Biochemist: How does a nanobody grip a patch where glycine and alanine offer little to hold, and hydrophobic side chains sit among flexible lysine, glutamine and glutamate? That is the problem on this rhodanese domain-containing protein from Thoracicalcarea.

The target sequence is: MHSLQAADFAAVKEAVDTGSATIVDVRNPGELQEEGKIPKAINLPLPELKQAMELSAEEFQQKYGCARPGQTEPLILHCKGGIRAAKAAGQLTESGYSNLKVYQGSFADWVSNGGPVEK

The starting nanobody, numbered sequentially, is: QVQLVESGGGLVQAGASLRLSCAASGSISNHPLNFMGWYRQAPGKQRELVAAIFTRTGYTNYADSVKGRFTISRDRAKNMVYLQMNSLKPEDTAVYYCNFLQLLRGGYEESWGQGTQVTVSS

Computed backbone of the complex, before any changes:
């Protein structure tokens, strides 16, 4: 069984550049609108995350505009500063996800290191 | 199970400093995503994050309203977290709760202290 691990700026940059992992932003949508997002990140807000994992594939696609990530797919979770992402990792592990990392510095660190931001 | 004991609260005048301490005991894991921190709740308000530290990696998170005034630190050997609160304002008046989150094999466990009152008079 894969364990929960931390990711750093370099790991997230690699995911952006190569698609080596799916980046999951658990902030509320208004935060992405206001502050921007890490390129290619999908938005699965923490308050609805458990319910999102219970949707049919069609319902998930319709609501979030993307396919639900597979349970063994490499995921990197982040939020603004890492705390919500850590909670999301725990919840997704309960939902059967086995290949999770958390970007503990999250969006704040991304901006601080000059990572590209989409608005 | 994890028990948290806060200390260091009190009544001070605006501009003063306080140092809060939180000791964690019980079944504590060393997962890289575990964190300890402080939330606060003023009367009639929602509980809000003040500061947190991921205990293994040392990454910190601060509310904007306390950045530059408060510093969180840890002593890993003692399972303790400290909040140095400088330049206190009446707006910092609240009950401060220690919080510990640890990751389990499936899910997470979140523990809260009883709270310690901080009152800042003008």
């Amino acid at each position: 069984m894969h364990s929960l691990q931390a990711a750093d700026f370099a790991a997230v940059k690699e995911a952006v550049d190569t698609g080596s992992a799916t980046i999951v932003d658990v902030r509320n949508p208004g935060e992405l609108q206001e502050e921007g997002k890490i390129p290619k990140a999908i938005n699965l807000p923490l308050p609805e995350l458990k319910q999102a994992m219970e949707l049919s594939a069609e319902e998930f696609q319709q609501k979030y505009g993307c396919a639900r990530p597979g349970q063994t797919e490499p995921l990197i979770l982040h939020c603004k500063g890492g705390i919500r992402a850590a909670k999301a990792a725990g919840q997704l592990t309960e939902s059967g996800y086995s290949n999770l990392k958390v970007y503990q510095g999250s969006f704040a660190d991304w901006v601080s290191n000059g990572g590209p931001v989409e608005k | 199970q994890v028990q948290l004991v806060e200390s260091g609260g009190g009544l001070v005048q605006a501009g003063a400093s306080l140092r809060l301490s939180c000791a964690a005991s019980g079944s504590i894991s060393n997962h890289p995503l575990n964190f300890m921190g402080w939330y606060r709740q003023a009367p009639g308000k929602q509980r809000e994050l003040v500061a947190a530290i991921f205990t293994r990696t040392g990454y910190t998170n601060y509310a904007d309203s306390v950045k530059g005034r408060f510093t969180i630190s840890r002593d890993r050997a003692k399972n303790m977290v400290y909040l140095q609160m400088n330049s206190l304002k009446p707006e910092d008046t609240a009950v401060y709760y220690c919080n510990f989150l640890q990751l389990l094999r499936g899910g997470y466990e979140e523990s809260w202290g009883q709270g310690t009152q901080v009152t800042v008079s003008s």

Structural biologist: All structures and binding changes here are computed from modelled interfaces, not measured.

Biochemist: The first nanobody mutant edits CDR2: R to V at position 56, T to I at position 57 and Y to I at position 59. What happens?

Structural biologist: R56 has no stable contact, T57 hydrogen-bonds to target Q104, and Y59 rests against target Q104 and G105. Predicted binding is reduced. I57 still touches Q104, but its side chain cannot hydrogen-bond, and I59 only grazes it. The looser hold on that glutamine may be responsible.

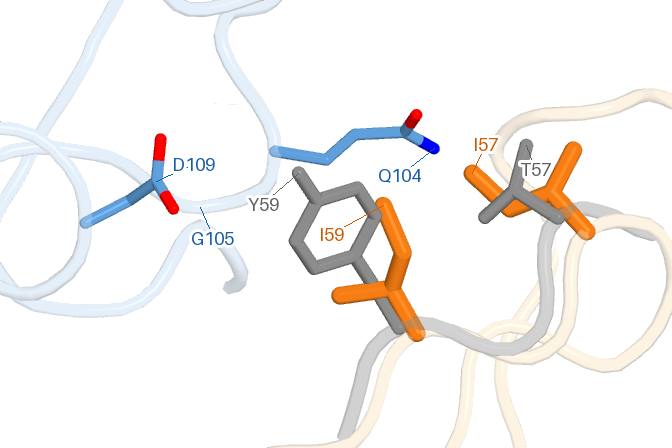
Y to I at position 59 and T to I at position 57, with old side chains gray, new ones orange, and target Q104, G105 and D109 blue. Only one of the repeated predictions is pictured each time, with dashes for its possible hydrogen bonds; only those that persist from model to model count as bonds in the text.

Biochemist: What about R to E at position 56 with L to F at position 101?

Structural biologist: R56 has no partner, while L101 in CDR3 touches target K87. Predicted binding is improved, making this the best design so far. E56 stays free, but F101 covers target A86 and K87. Binder F35 gains both too, and binder Y39 hydrogen-bonds to K87, although binder G107 and Y108 each lose a contact. The ring plausibly fills space over the small alanine.

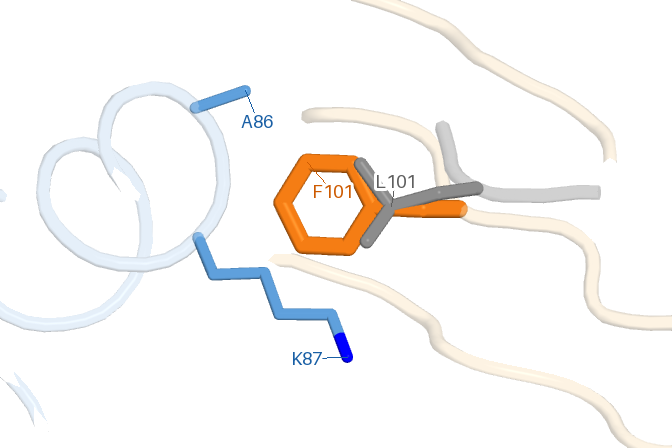
L to F at position 101, beside target A86 and K87.

Biochemist: Keeping both, what of F to I at position 54, T to N at position 57 and N to D at position 61?

Structural biologist: In CDR2, F54 covers target G82, I83, A86 and Q104, T57 bonds to Q104, and N61 to the target's G81 backbone. This mutant underperforms in silico. N57 keeps its hydrogen bond, but I54 reaches only I83 and Q104, and D61 loses the G81 bond. Either loss could matter.

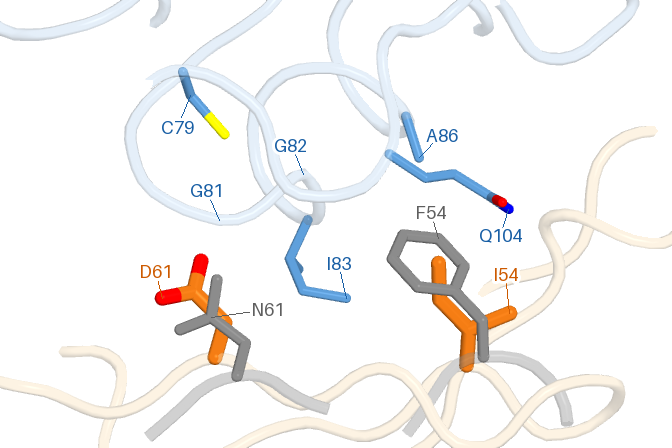
F to I at position 54 and N to D at position 61, near target G81, G82, I83 and Q104.

Biochemist: And L to E at position 33 with F to M at position 101?

Structural biologist: L33 in CDR1 nestles against target L4, V102 and Q104, and F101 against target A86 and K87. Predicted affinity is far lower. No reliable pose emerges, so the new contacts are unknown, but burying a carboxylate among hydrophobic residues is probably costly.

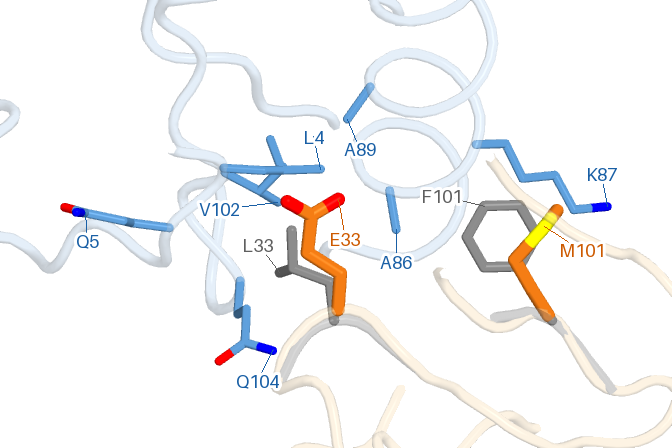
L to E at position 33 and F to M at position 101, overlaid on the earlier pose near target L4, A86, K87 and V102.

Biochemist: How about Y to E at position 59 and L to M at position 103?

Structural biologist: Y59 lies on target Q104 and G105, and L103 in CDR3 on target L4. The mutant outperforms in silico, so both edits stay. E59 merely brushes Q104, whereas M103 keeps L4 and adds target A89 and G90. Flexible methionine may settle well onto this shallow stretch of helix.

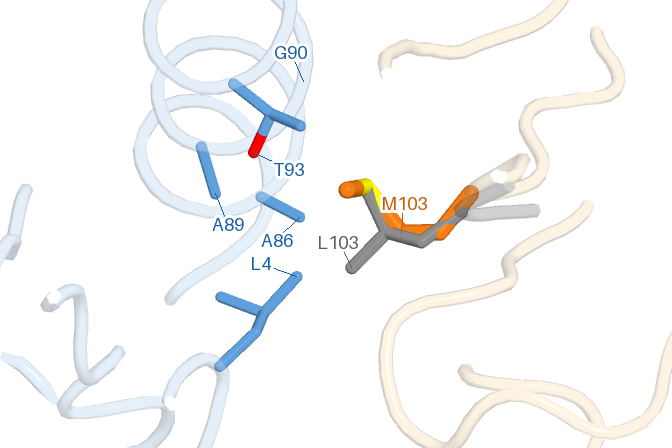
L to M at position 103, with target L4, A89 and G90.

Biochemist: What follows from L to R at position 33 and R to F at position 105?

Structural biologist: L33 now touches target L4, A86, V102 and Q104, while R105 has no lasting contact. Predicted binding is sharply reduced. R33 retains L4 and V102 and hydrogen-bonds to Q104, and F105 finds target M1. Those contacts don't explain the drop, though partly burying arginine's charge might.

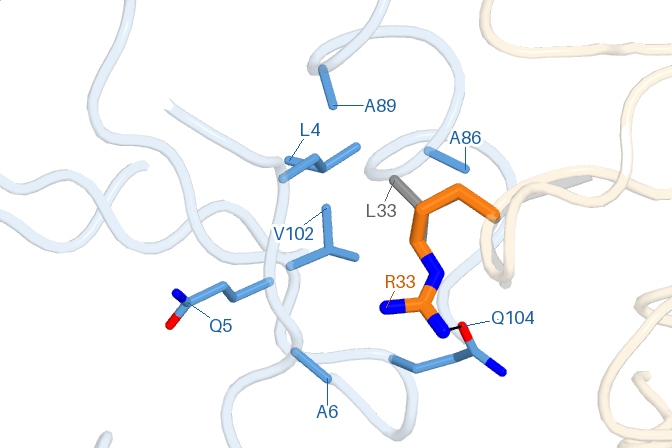
L to R at position 33, among target L4, V102 and Q104.

Biochemist: Take F to I at position 101 with Y to K at position 108.

Structural biologist: F101 covers target A86 and K87. Y108, also in CDR3, hydrogen-bonds to target K50 and lies along target G90, Q91 and E94. The pair is expected to hurt badly, and the binder cannot be placed confidently. Removing both rings may leave CDR3 too little surface against the helix.

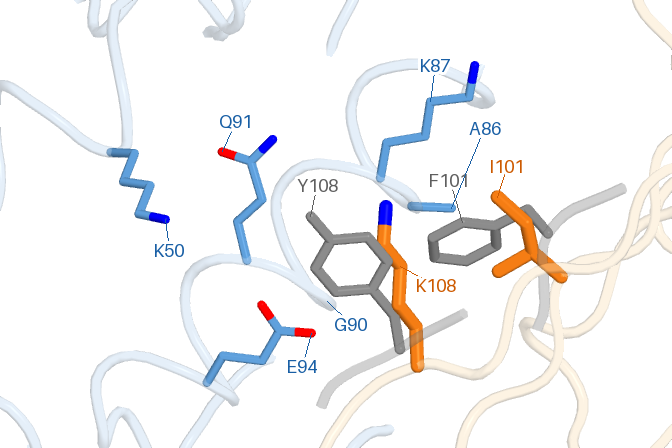
Y to K at position 108 and F to I at position 101, near target K50, A86, K87 and G90.

Biochemist: And L to A at position 33 with F to L at position 101?

Structural biologist: Both touch target A86, with L33 also on target L4, V102 and Q104, and F101 on target K87. Predicted affinity is much lower. A33 hardly reaches the target, L101 keeps only K87, and binder F35 and Y39 lose that lysine. The smaller side chains probably leave gaps.

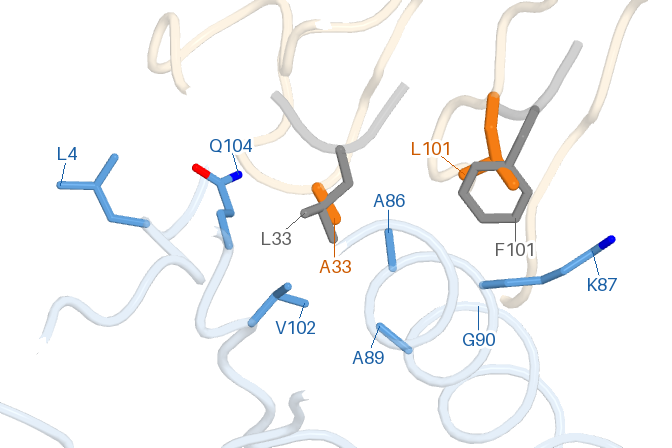
L to A at position 33 and F to L at position 101, with target A86, K87 and V102.

Biochemist: What about N to Y at position 61, R to Y at position 105 and G to P at position 107?

Structural biologist: N61 bonds to the target's G81 backbone, R105 is free, and G107 skims target G90, T93 and E94. This underperforms severely in silico. Y61 meets target K80 and G81 without the bond, Y105 stays free, and P107 grazes E94. The missing bond, or proline constraining CDR3, could outweigh a new salt bridge from binder D64 to K80.

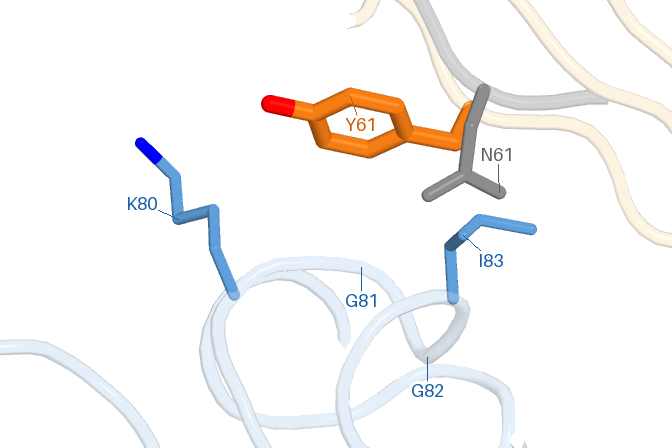
N to Y at position 61, beside target K80, G81 and I83.

Biochemist: Consider T to F at position 57, N to W at position 99 and G to Y at position 106.

Structural biologist: The originals only brush the target: T57 at Q104, N99 at K87, and G106 at T93 and E94. Predicted binding is greatly reduced. F57 adds little, W99 reaches target I83, and Y106 rests on T93, but binder F35 and Y39 lose K87. The bulk may disturb the arrangement around that lysine.

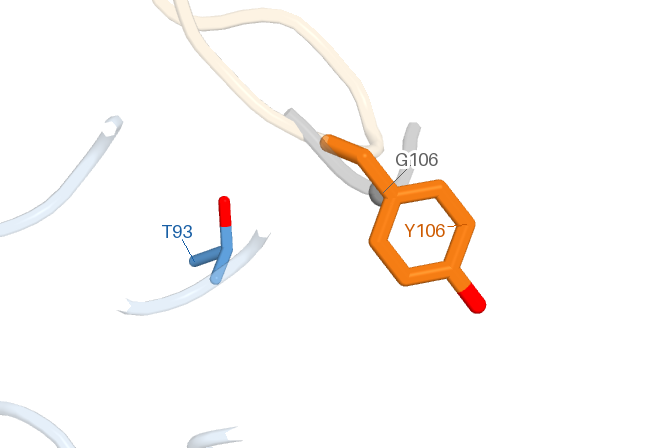
G to Y at position 106, next to target T93.

Biochemist: What of H to N at position 31, E to R at position 59 and Y to F at position 108?

Structural biologist: H31 in CDR1 touches target L4, E59 grazes target Q104, and Y108 lies on the helix, bonding to target K50. Predicted affinity is higher, and all three edits enter the best design so far. N31 hydrogen-bonds to target Q5, R59 covers target Q104 and G105, and binder T57 regains its Q104 bond. F108 keeps target G90, Q91 and E94, suggesting the hydroxyl is dispensable. A closer fit around Q104 may contribute, but no edit can be credited alone.

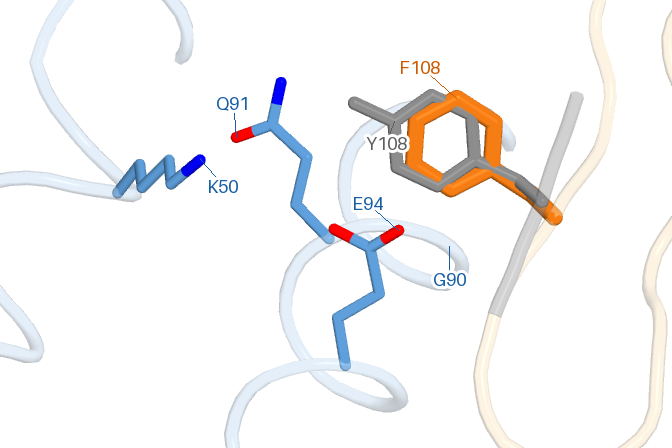
Y to F at position 108, with target K50, G90, Q91 and E94.

Biochemist: From there, L to T at position 33, F to L at position 101 and R to N at position 105?

Structural biologist: L33 now contacts target Q5 and V102, F101 target A86 and K87, and R105 nothing consistently. These edits are expected to hurt considerably. T33 touches target L4 and V102, N105 remains free, and L101 loses A86. Weaker hydrophobic packing is a likely cause.

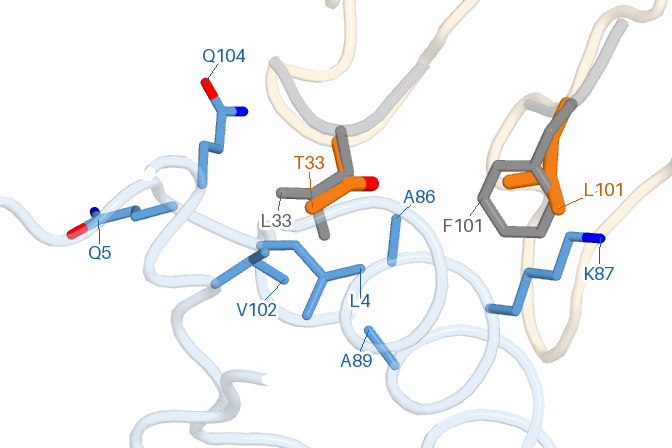
L to T at position 33 and F to L at position 101, near target L4, A86, K87 and V102.

Biochemist: And G to Y at position 106 with F to N at position 108?

Structural biologist: G106 skims target T93 and E94, while F108 spans target G90, Q91 and E94. Predicted binding is reduced. Y106 only grazes E94. N108 hydrogen-bonds to E94 and the G90 backbone but loses Q91. Such bonds compete with water and may not repay the loss of a ring.

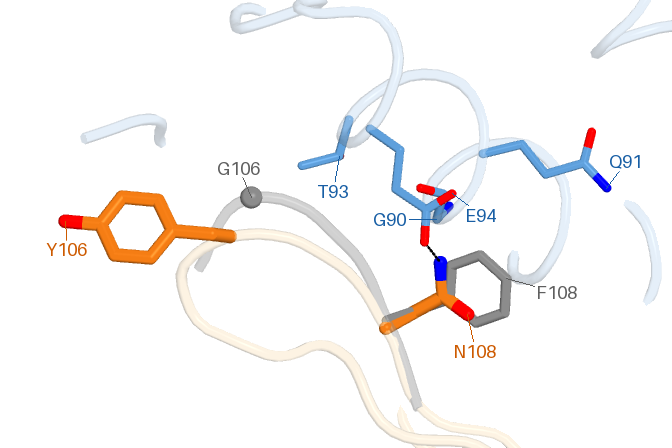
F to N at position 108 and G to Y at position 106, along target G90, Q91, T93 and E94.

Biochemist: How about L to F at position 33, F to K at position 54 and F to K at position 108?

Structural biologist: L33 meets target Q5 and V102, F54 the patch around target I83, and F108 the helix around target Q91. Predicted affinity is far lower, with no trustworthy pose. Replacing two packing rings with charges is a plausible cause, and F33 might also crowd its site.

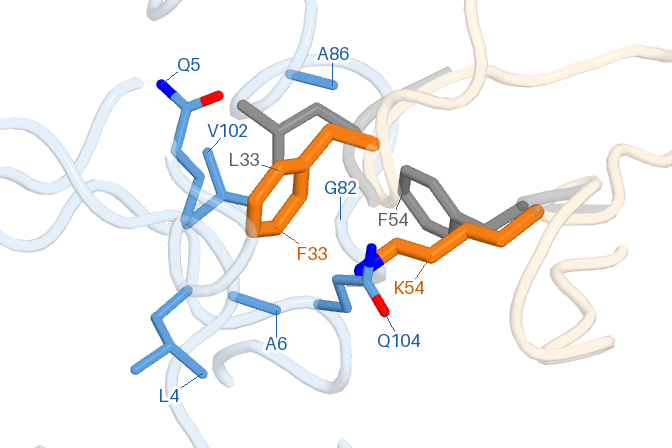
L to F at position 33 and F to K at position 54, overlaid on the earlier pose near target G82, A86, V102 and Q104.

Biochemist: What happens with F to S at position 101 and G to K at position 106?

Structural biologist: F101 sits over target A86 and K87, and G106 lightly touches target T93 and E94. The mutant underperforms markedly in silico. S101 makes no lasting contact, K106 brushes E94, and binder F108 trades target Q91 and E94 for K87. CDR3 may be shifting toward the vacated space.

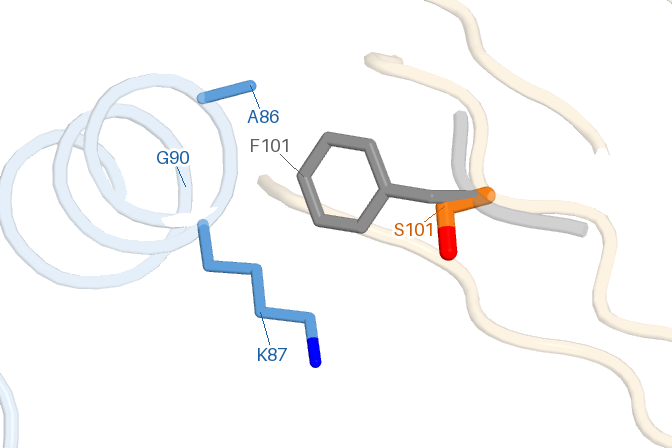
F to S at position 101, with target A86, K87 and G90.

Biochemist: Take T to I at position 57, R to G at position 59 and M to F at position 103.

Structural biologist: T57 bonds to target Q104, R59 covers target Q104 and G105, and M103 lies on target A89 and G90. Predicted binding is strongly reduced. F103 adds target L4 and A86, but I57 loses the bond, G59 loses contact, and binder F54 leaves A86. The CDR2 losses may outweigh the extra packing.

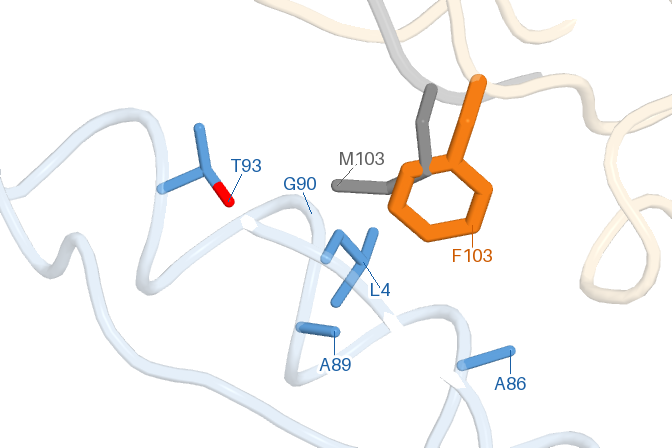
M to F at position 103, among target L4, A86, A89 and G90.

Biochemist: And F to R at position 35 with R to Y at position 59?

Structural biologist: F35 in CDR1 presses against target I83, A86 and K87, and R59 against target Q104 and G105. Predicted affinity is much lower, and the pose is uncertain. Earlier designs accommodate Y59, so suspicion falls on R35, which would put a positive charge on a hydrophobic patch beside a lysine.

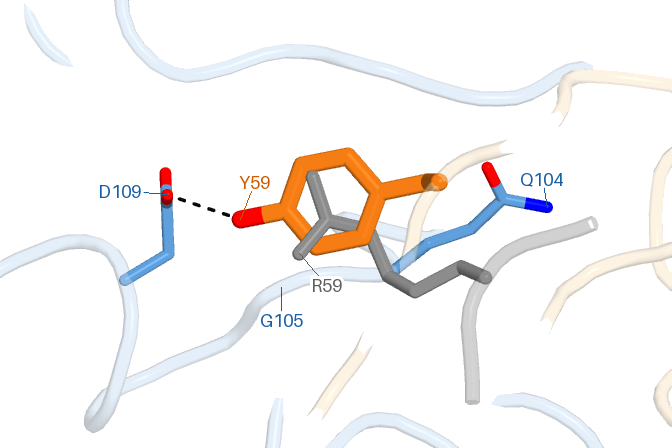
R to Y at position 59, near target Q104, G105 and D109.

Biochemist: What about R to F at position 59, N to D at position 61 and R to S at position 105?

Structural biologist: R59 covers target Q104 and G105, N61 bonds to the target's G81 backbone, and R105 is free. Predicted binding is essentially unchanged, so these edits are not kept. F59 preserves R59's contacts, D61 bonds to the backbone of target G82 and I83, and S105 grazes target H2. The replacements seem to do comparable jobs, though opposing effects could cancel.

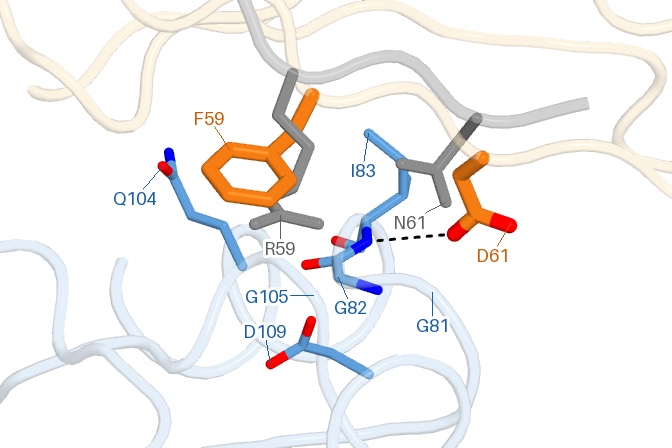
N to D at position 61 and R to F at position 59, with target G82, I83, Q104 and G105.

Biochemist: Which design comes out best overall?

Structural biologist: The one carrying N31, E56, R59, F101, M103 and F108, whose predicted binding is greatly improved over the start, with a confidently modelled interface.

Its sequence is: QVQLVESGGGLVQAGASLRLSCAASGSISNNPLNFMGWYRQAPGKQRELVAAIFTETGRTNYADSVKGRFTISRDRAKNMVYLQMNSLKPEDTAVYYCNFFQMLRGGFEESWGQGTQVTVSS

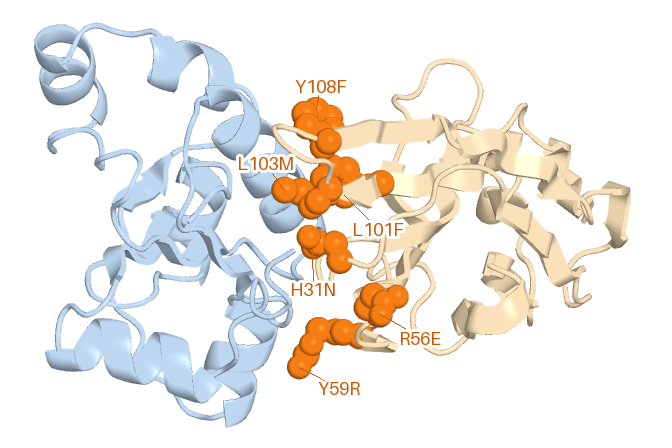
The final complex, with the target pale blue, the binder pale orange, and side chains that differ from the start as orange spheres.

Biochemist: So what does this target want from a binder?

Structural biologist: The predictions favor hydrophobic side chains laid along the target's helix: binder F35, F54 and F101 around target I83, A86 and K87, M103 over target A89 and G90, and an aromatic ring at binder position 108. They also favor binder L33 against target V102.

Polar partners surround that core. Binder Y39 and E110 hold target K87, binder T57 and the P32 backbone bond to target Q104, and binder N31 bonds to target Q5. Binder position 61 appears to suit a small side chain that bonds to backbone, while position 59 accepts arginine or an aromatic ring.

Because the edits come in groups, these individual preferences are inferences. Still, the predictions argue against charges at binder positions 33, 35 and 54, shrinking L33, giving up the rings at 54, 101 and 108, or adding bulk at 99 and 106.